Antibody Fv design against a DUF2249 domain-containing protein

This site on the DUF2249 domain-containing protein asks a binder to cover nonpolar and charged groups lying side by side. A phenylalanine and several prolines offer rings to pack against, but among them sit histidines, an arginine and two acidic residues, which are costly to take out of water without a polar partner.

Target sequence: MSNEGKIVELDLRQMPPFERHDKIFEIWESLKPGEAIRIINDHNPKPLHYQFDVEQKGKYEWIDEQSGPKDWIAKIKRI

Starting Fv: VH: QVQLVQSGAEVKKPGASVKVSCKASGYTFTSDYMHWVRQAPGQGLEWMGYILLSIGRTKYNEKFKGKATMTSDTSASTAYMELSSLRSDDTAVYYCARWEVRSFGFDYWGQGTTVTVSS VL: DIVMTQSPSTLSASVGDRVTITCKASQSVDSYLAWYQQKPGKAPKLLISDASTLQSGVPSRFSGSGSGTEFTLTISSLQPDDFATYFCQQSWRTPLTFGQGTKLEIK

Computed backbone of the complex, before any changes:
Amino acid sequence: MSNEGKIVELDLRQMPPFERHDKIFEIWESLKPGEAIRIINDHNPKPLHYQFDVEQKGKYEWIDEQSGPKDWIAKIKRI
Amino acid sequence: QVQLVQSGAEVKKPGASVKVSCKASGYTFTSDYMHWVRQAPGQGLEWMGYILLSIGRTKYNEKFKGKATMTSDTSASTAYMELSSLRSDDTAVYYCARWEVRSFGFDYWGQGTTVTVSS
Amino acid sequence: DIVMTQSPSTLSASVGDRVTITCKASQSVDSYLAWYQQKPGKAPKLLISDASTLQSGVPSRFSGSGSGTEFTLTISSLQPDDFATYFCQQSWRTPLTFGQGTKLEIK
């Protein structure tokens, strides 16, 4: 049972740096509980994970699907 | 080689508008972003927004919403920025700068356009 | 908005000196940090992107380091051409923001 709701996939590697986090949060704000965003990144998303811990405490679940060293994939589910 | 050439200096009275142009040459693709950055006299750099040249999608710094309007003409390889309802504190040098999709910085800049607003 | 704070605001140095300029971000910007050089009457010139990547044609005496919230630009042996104003700039989120600048002057 891999997911119960919509997953929006976003490949950050194809985006200029200045759009990446704006787009992540735009999608995040549109998600309903049970839906998720999956990001594919060429940078370790640890700073983004920390930002979620600070700003979205209790409202998300973070699942590392791949942890580098070349590509990072994380799924961020809205609770 | 990419070169950005901006329109010449402008002197305006308060309440007028001005349209600054930025013509690209040596440029073969339209998937890039054109940004606008201002520098008031003796001040630092302030980002105003961007336009994705291929489709005209814009993002503005909230500070400049309603002041600045960014457009492009891809057939002429030219980006434009119009400033409306000019005030004396709009006096600045206005730069266009390209950010290629794969870049991590502004690697090409126009020469700047001085806009002076005075009574 | 992410505030970028440079120090020092003005730096006096002699040819041959090693100089260091720092840039602090009000929140983590990871490595999404660029450095520019600007001379009077000229557009900024990109020196360093992605915190530490030297741009083509920029002398190797320039280097960048740091990640997260604190970054440094180093000039290992100052040359006459290096007297200019330097800016850092983050690209983590819009609005893109620059440091207030560091003016590097001849002593």

Every structure, contact and outcome described here is computed, and none is measured. Numbering runs sequentially along each chain and follows no antibody scheme. Binder residues are marked heavy or light, and all others belong to the target. Each round is made from and compared with the baseline, the best design so far.

Round 1. Heavy V101K, in CDR-H3, scores above the starting design and becomes the baseline. Valine and lysine alike only graze Gln14, Met15 and Pro16. Elsewhere, light Tyr32 loses its packing on His21, and light Trp92 loses a backbone hydrogen bond to His21 and its packing on Pro47. These contacts do not explain the gain.

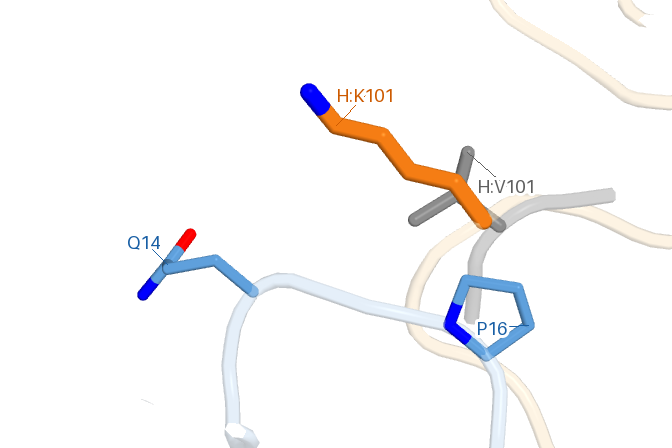
Heavy V101K is shown near Gln14 and Pro16, with the old side chain gray, the new one orange and target residues blue. The close-ups each come from a single predicted structure, whose polar contacts are dashed; a bond that most other predictions lack is treated as absent in the text.

Round 2. Heavy R102Q and F104W with light L96V are computed to be unfavorable, and the baseline stands. In CDR-H3, tryptophan keeps the phenylalanine's contacts with Pro17 and His43 and adds Arg20, but glutamine gives up the arginine's packing on Gln14. In CDR-L3, the shorter valine scarcely reaches Phe18, and light Arg93 loses its salt bridge to Asp22. The losses may outweigh what the larger ring adds.

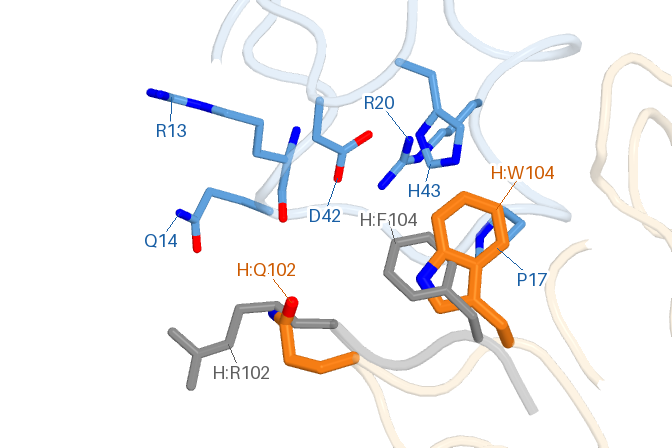
Heavy F104W and R102Q are shown with Arg13, Gln14, Pro17, Arg20, Asp42 and His43.

Round 3. With light S28I, D30W, S31Y and W92Y, the modelled interface deteriorates, and none is kept. In CDR-L1, isoleucine settles against Pro47, tryptophan spans His43 and Pro47, and the hydrogen bond from light position 31 moves from His43 to Asp42. However, light position 92 no longer rests on His21, heavy Trp99 loses its packing on Pro17, and heavy Phe104 and light Asp50 lose contacts with His43. The added bulk may displace neighboring loops.

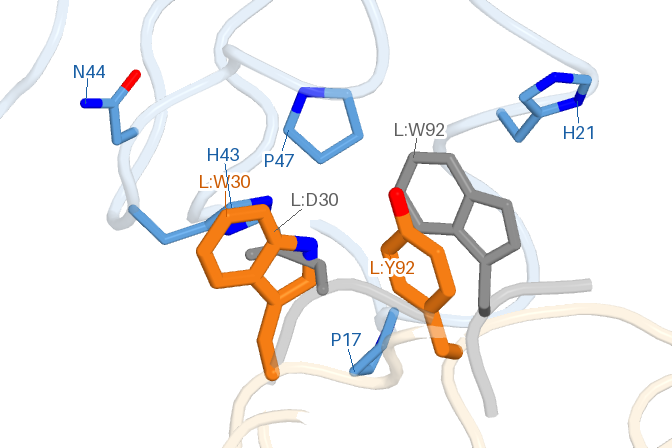
Light D30W and W92Y are shown with Pro17, His21, His43, Asn44 and Pro47.

Round 4. Heavy R57F with light S31G, D50G and S91T scores far below the baseline and is dropped. In the baseline, heavy Arg57 in CDR-H2 pairs with Glu19, light Ser31 and Asp50 hydrogen-bond to His43, and light Ser91 bonds backbone to backbone with Phe18. The variant cannot be placed reliably on the target, so its contacts are unknown. Removing several polar partners at once is a plausible cause.

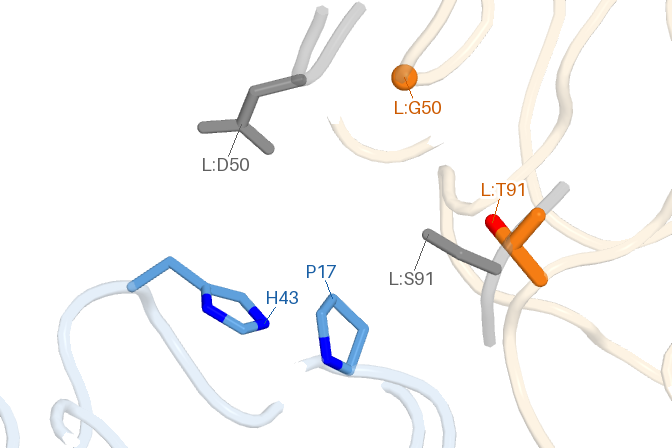
Light S91T and D50G are shown with Pro17 and His43.

Round 5. Heavy W99I with light Y32N and R93E is predicted to be very harmful, leaving the baseline in place. Beforehand, heavy Trp99 covers Pro17 and Phe18, light Tyr32 lies against Pro17 and His43 and hydrogen-bonds to Arg20, and light Arg93 pairs with Asp22. No trustworthy binding geometry emerges for the variant. Losing two aromatic side chains and offering Asp22 a like charge could both contribute.

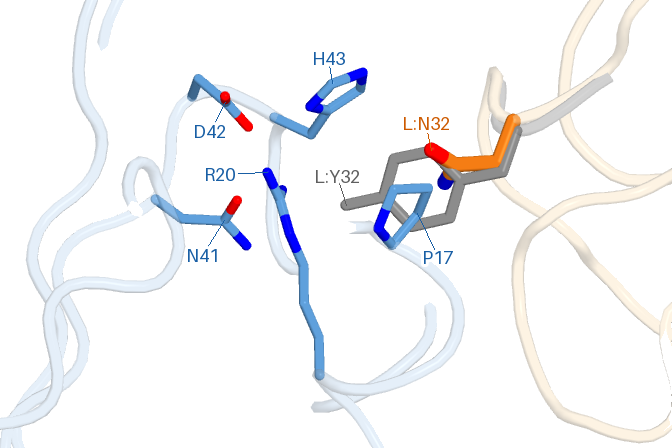
Light Y32N is laid onto the earlier design's pose, with Pro17, Arg20, Asn41, Asp42 and His43.

Round 6. Heavy R57K and W99Y with light R93T are computed to be strongly unfavorable and are discarded. Tyrosine still covers Pro17 and Phe18 and adds Pro16. Lysine, however, only brushes Glu19, and threonine offers Asp22 a hydrogen bond in place of a charge pair. Two lost salt bridges and the smaller ring are all possible causes.

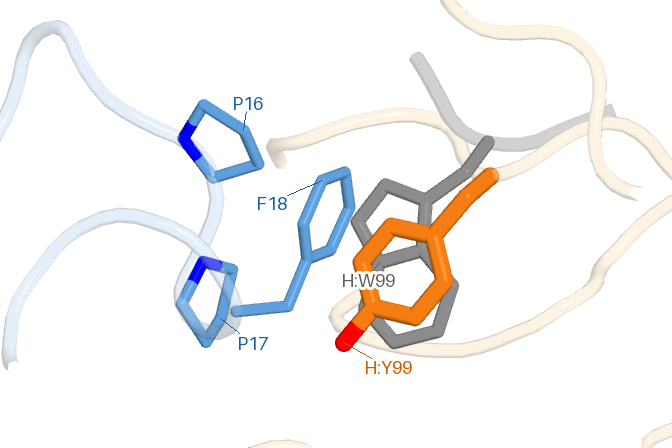
Heavy W99Y is shown with Pro16, Pro17 and Phe18.

Round 7. With heavy R57K and S103G and light D30S and W92Y, the modelled interface improves, and all four enter the baseline. This time lysine holds the salt bridge to Glu19, and tyrosine takes over the tryptophan's place on His21. Glycine lies loosely by Pro16 and Pro17, while serine gives up the aspartate's packing on Pro47. Light Ser28 now meets Pro47 and light Ser91 meets Pro17, although light Arg93 loses its bridge to Asp22. Smaller side chains may let the loops settle closer, but no single replacement can be credited.

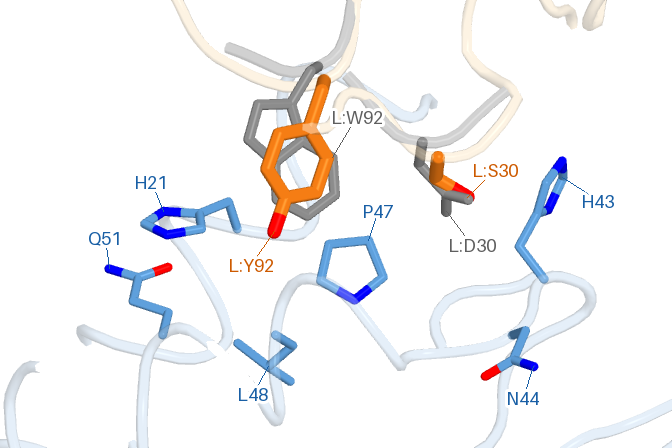
Light W92Y and D30S are shown with His21, His43, Asn44, Pro47, Leu48 and Gln51.

Round 8. Heavy K101P with light S30R, Y92W and R93G scores far below the baseline and is set aside. Proline stays as peripheral as lysine, arginine reaches Pro47, and tryptophan retains His21. Glycine removes the packing of light Arg93 on His21, and the newly gained contacts of light Ser28 and Ser91 disappear. Proline and glycine may also alter the shapes of their loops.

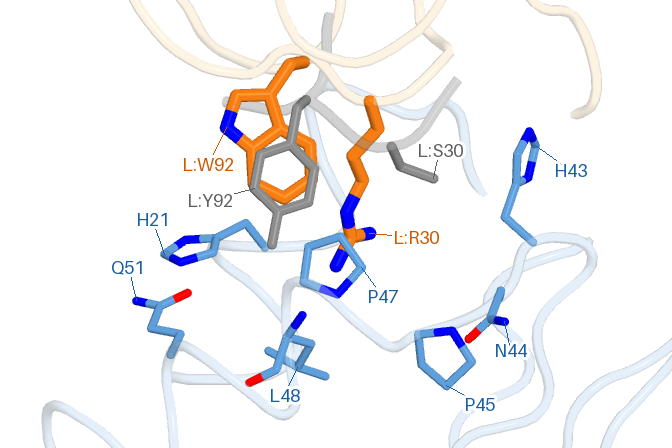
Light Y92W and S30R are shown with His21, His43, Asn44, Pro45, Pro47, Leu48 and Gln51.

Round 9. Light S28D, L33V and R93K are predicted to be helpful and are carried forward. Aspartate rests on Pro47 and lysine on His21, like the residues they replace, while light position 33 has no lasting target contact either way. The one gain is light Tyr92 packing against Pro47, which suggests an indirect adjustment of CDR-L1 and CDR-L3.

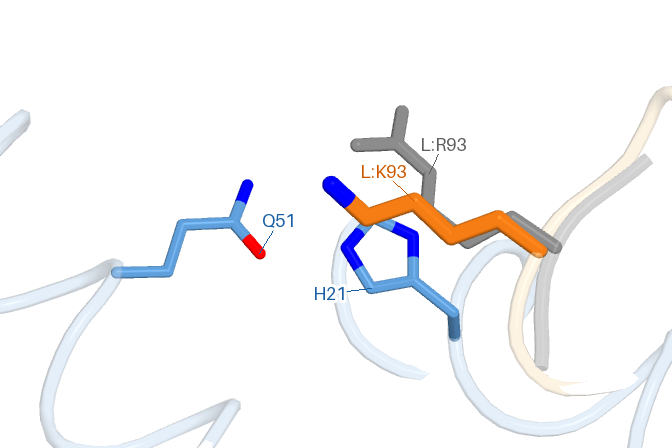
Light R93K is shown with His21 and Gln51.

Round 10. Heavy K101I is predicted to be harmless but no improvement, so lysine stays. Both side chains merely skim Gln14, Met15 and Pro16. Since a nonpolar residue does about as well, positive charge is probably not essential at this edge of the interface.

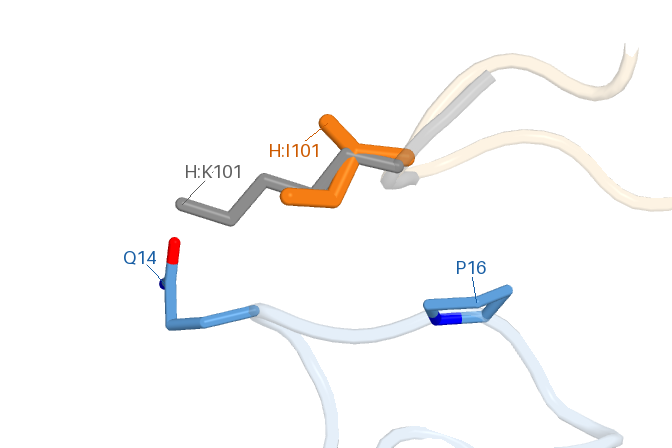
Heavy K101I is shown with Gln14 and Pro16.

Round 11. With heavy H35S and W99L and light S30Q, the modelled interface deteriorates sharply, and the baseline is retained. In CDR-H1, serine loses the histidine's contact with Phe18. Leucine touches Pro16 and Phe18 but leaves Pro17, on which light Ser91 also stops packing. Glutamine gains Pro47 and heavy Arg102 trades Gln14 for a salt bridge to Asp42, apparently too little to offset thinner cover over Pro17 and Phe18.

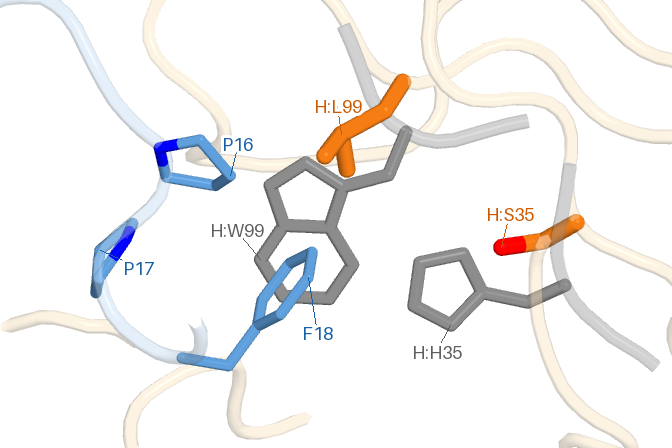
Heavy W99L and H35S are shown with Pro16, Pro17 and Phe18.

Round 12. Heavy K101R and F104L with light S91V and T94P score below the baseline and are not adopted. Arginine gains a hydrogen bond to the Gln14 backbone, and leucine preserves packing on Pro17 and His43. In CDR-L3, valine loses the serine's backbone bond to Phe18, proline exchanges the threonine's bond to Asp22 for packing on Phe18, and light Tyr92 slips off His21. Disruption of this loop's hydrogen bonds is a plausible cost.

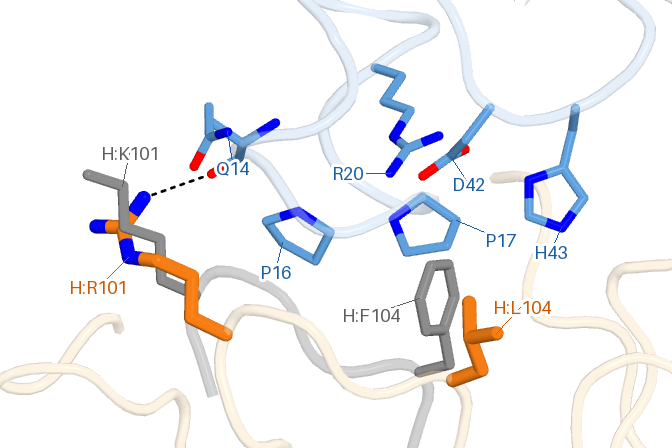
Heavy F104L and K101R are shown with Gln14, Pro16, Pro17, Arg20, Asp42 and His43.

Round 13. Heavy Y33W and G103A with light K93Y are computed to be unfavorable, so the baseline holds. In CDR-H1, tryptophan reproduces the tyrosine's packing on Pro16, Phe18 and Glu19 and its hydrogen bond to Glu19. Alanine, like glycine, hardly meets the target. Light Tyr93 sits more loosely on His21 than lysine does, which may account for part of the decline.

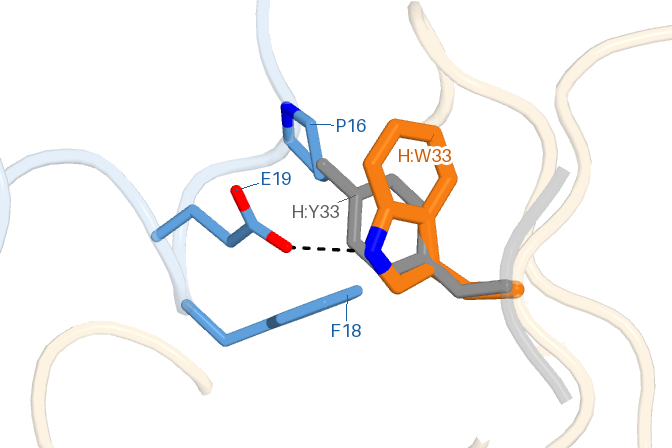
Heavy Y33W is shown with Pro16, Phe18 and Glu19.

Round 14. Heavy K57I and R102G with light D28S and K93G are predicted to be severely harmful and are rejected. In that order, they remove the salt bridge to Glu19, the hydrogen bond to Gln14, close packing on Pro47 and the contact with His21. Nothing is gained in return, so the decline probably reflects accumulated losses around the rim.

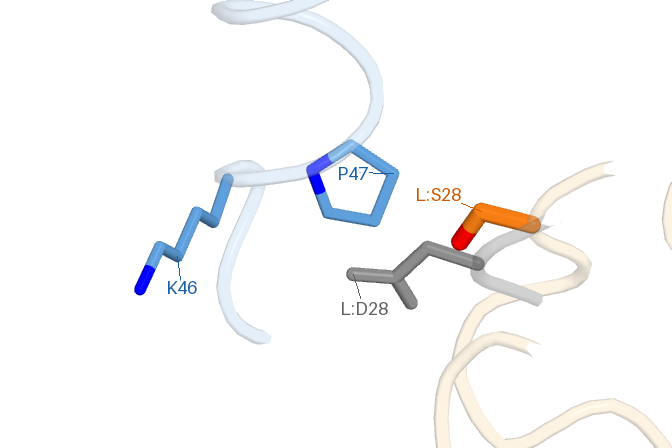
Light D28S is shown with Lys46 and Pro47.

Round 15. Heavy W99F and K101V with light D28S and S31T score far below the baseline, which remains unchanged. Phenylalanine keeps Pro17 and Phe18 and adds Pro16, valine stays peripheral, serine keeps Pro47, and threonine keeps the bond to His43. Only the packing of light Ser91 on Pro17 is lost, so the contacts explain little of so large a drop.

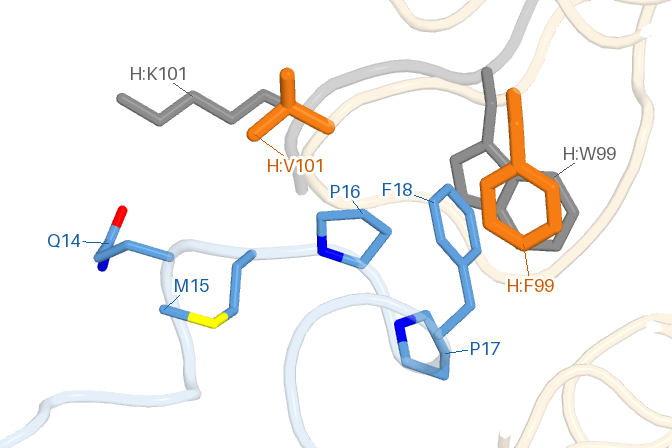
Heavy W99F and K101V are shown with Gln14, Met15, Pro16, Pro17 and Phe18.

The best design is the one from round 9, which scores far above the start and has a confidently predicted interface. It carries heavy R57K, V101K and S103G and light S28D, D30S, L33V, W92Y and R93K.

Final Fv: VH: QVQLVQSGAEVKKPGASVKVSCKASGYTFTSDYMHWVRQAPGQGLEWMGYILLSIGKTKYNEKFKGKATMTSDTSASTAYMELSSLRSDDTAVYYCARWEKRGFGFDYWGQGTTVTVSS VL: DIVMTQSPSTLSASVGDRVTITCKASQDVSSYVAWYQQKPGKAPKLLISDASTLQSGVPSRFSGSGSGTEFTLTISSLQPDDFATYFCQQSYKTPLTFGQGTKLEIK

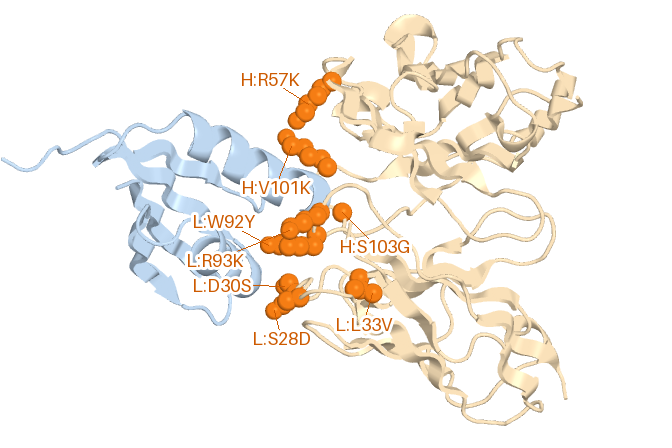
The final complex is shown with the target pale blue, the binder pale orange and side chains that differ from the start as orange spheres.

The predictions favor a largely aromatic enclosure for Pro17 and Phe18, formed by heavy Tyr33, His35, Tyr50, Trp99 and Phe104 with light Tyr32 and Leu96. Heavy Trp99 looks especially worth keeping: every variant with isoleucine, tyrosine, leucine or phenylalanine there scores far lower, although each carries other replacements too.

Around that core, the favored design supplies polar partners. Heavy Lys57 pairs with Glu19, heavy Lys59 and light Thr94 meet Asp22, heavy Arg102 bonds to Gln14, and light Ser31 and Asp50 bond to His43. Light Ser91 holds the Phe18 backbone, while light Tyr92 and a long basic side chain at light position 93 cover His21. Small residues appear to suit heavy position 103 and light position 30, and heavy position 101 accepts lysine or isoleucine. On the evidence of combined replacements, the predictions disfavor crowding CDR-L1 with large rings, shrinking the side chains around Phe18, leaving a nonpolar residue opposite Glu19, and introducing glycine at light position 93 or proline at light position 94.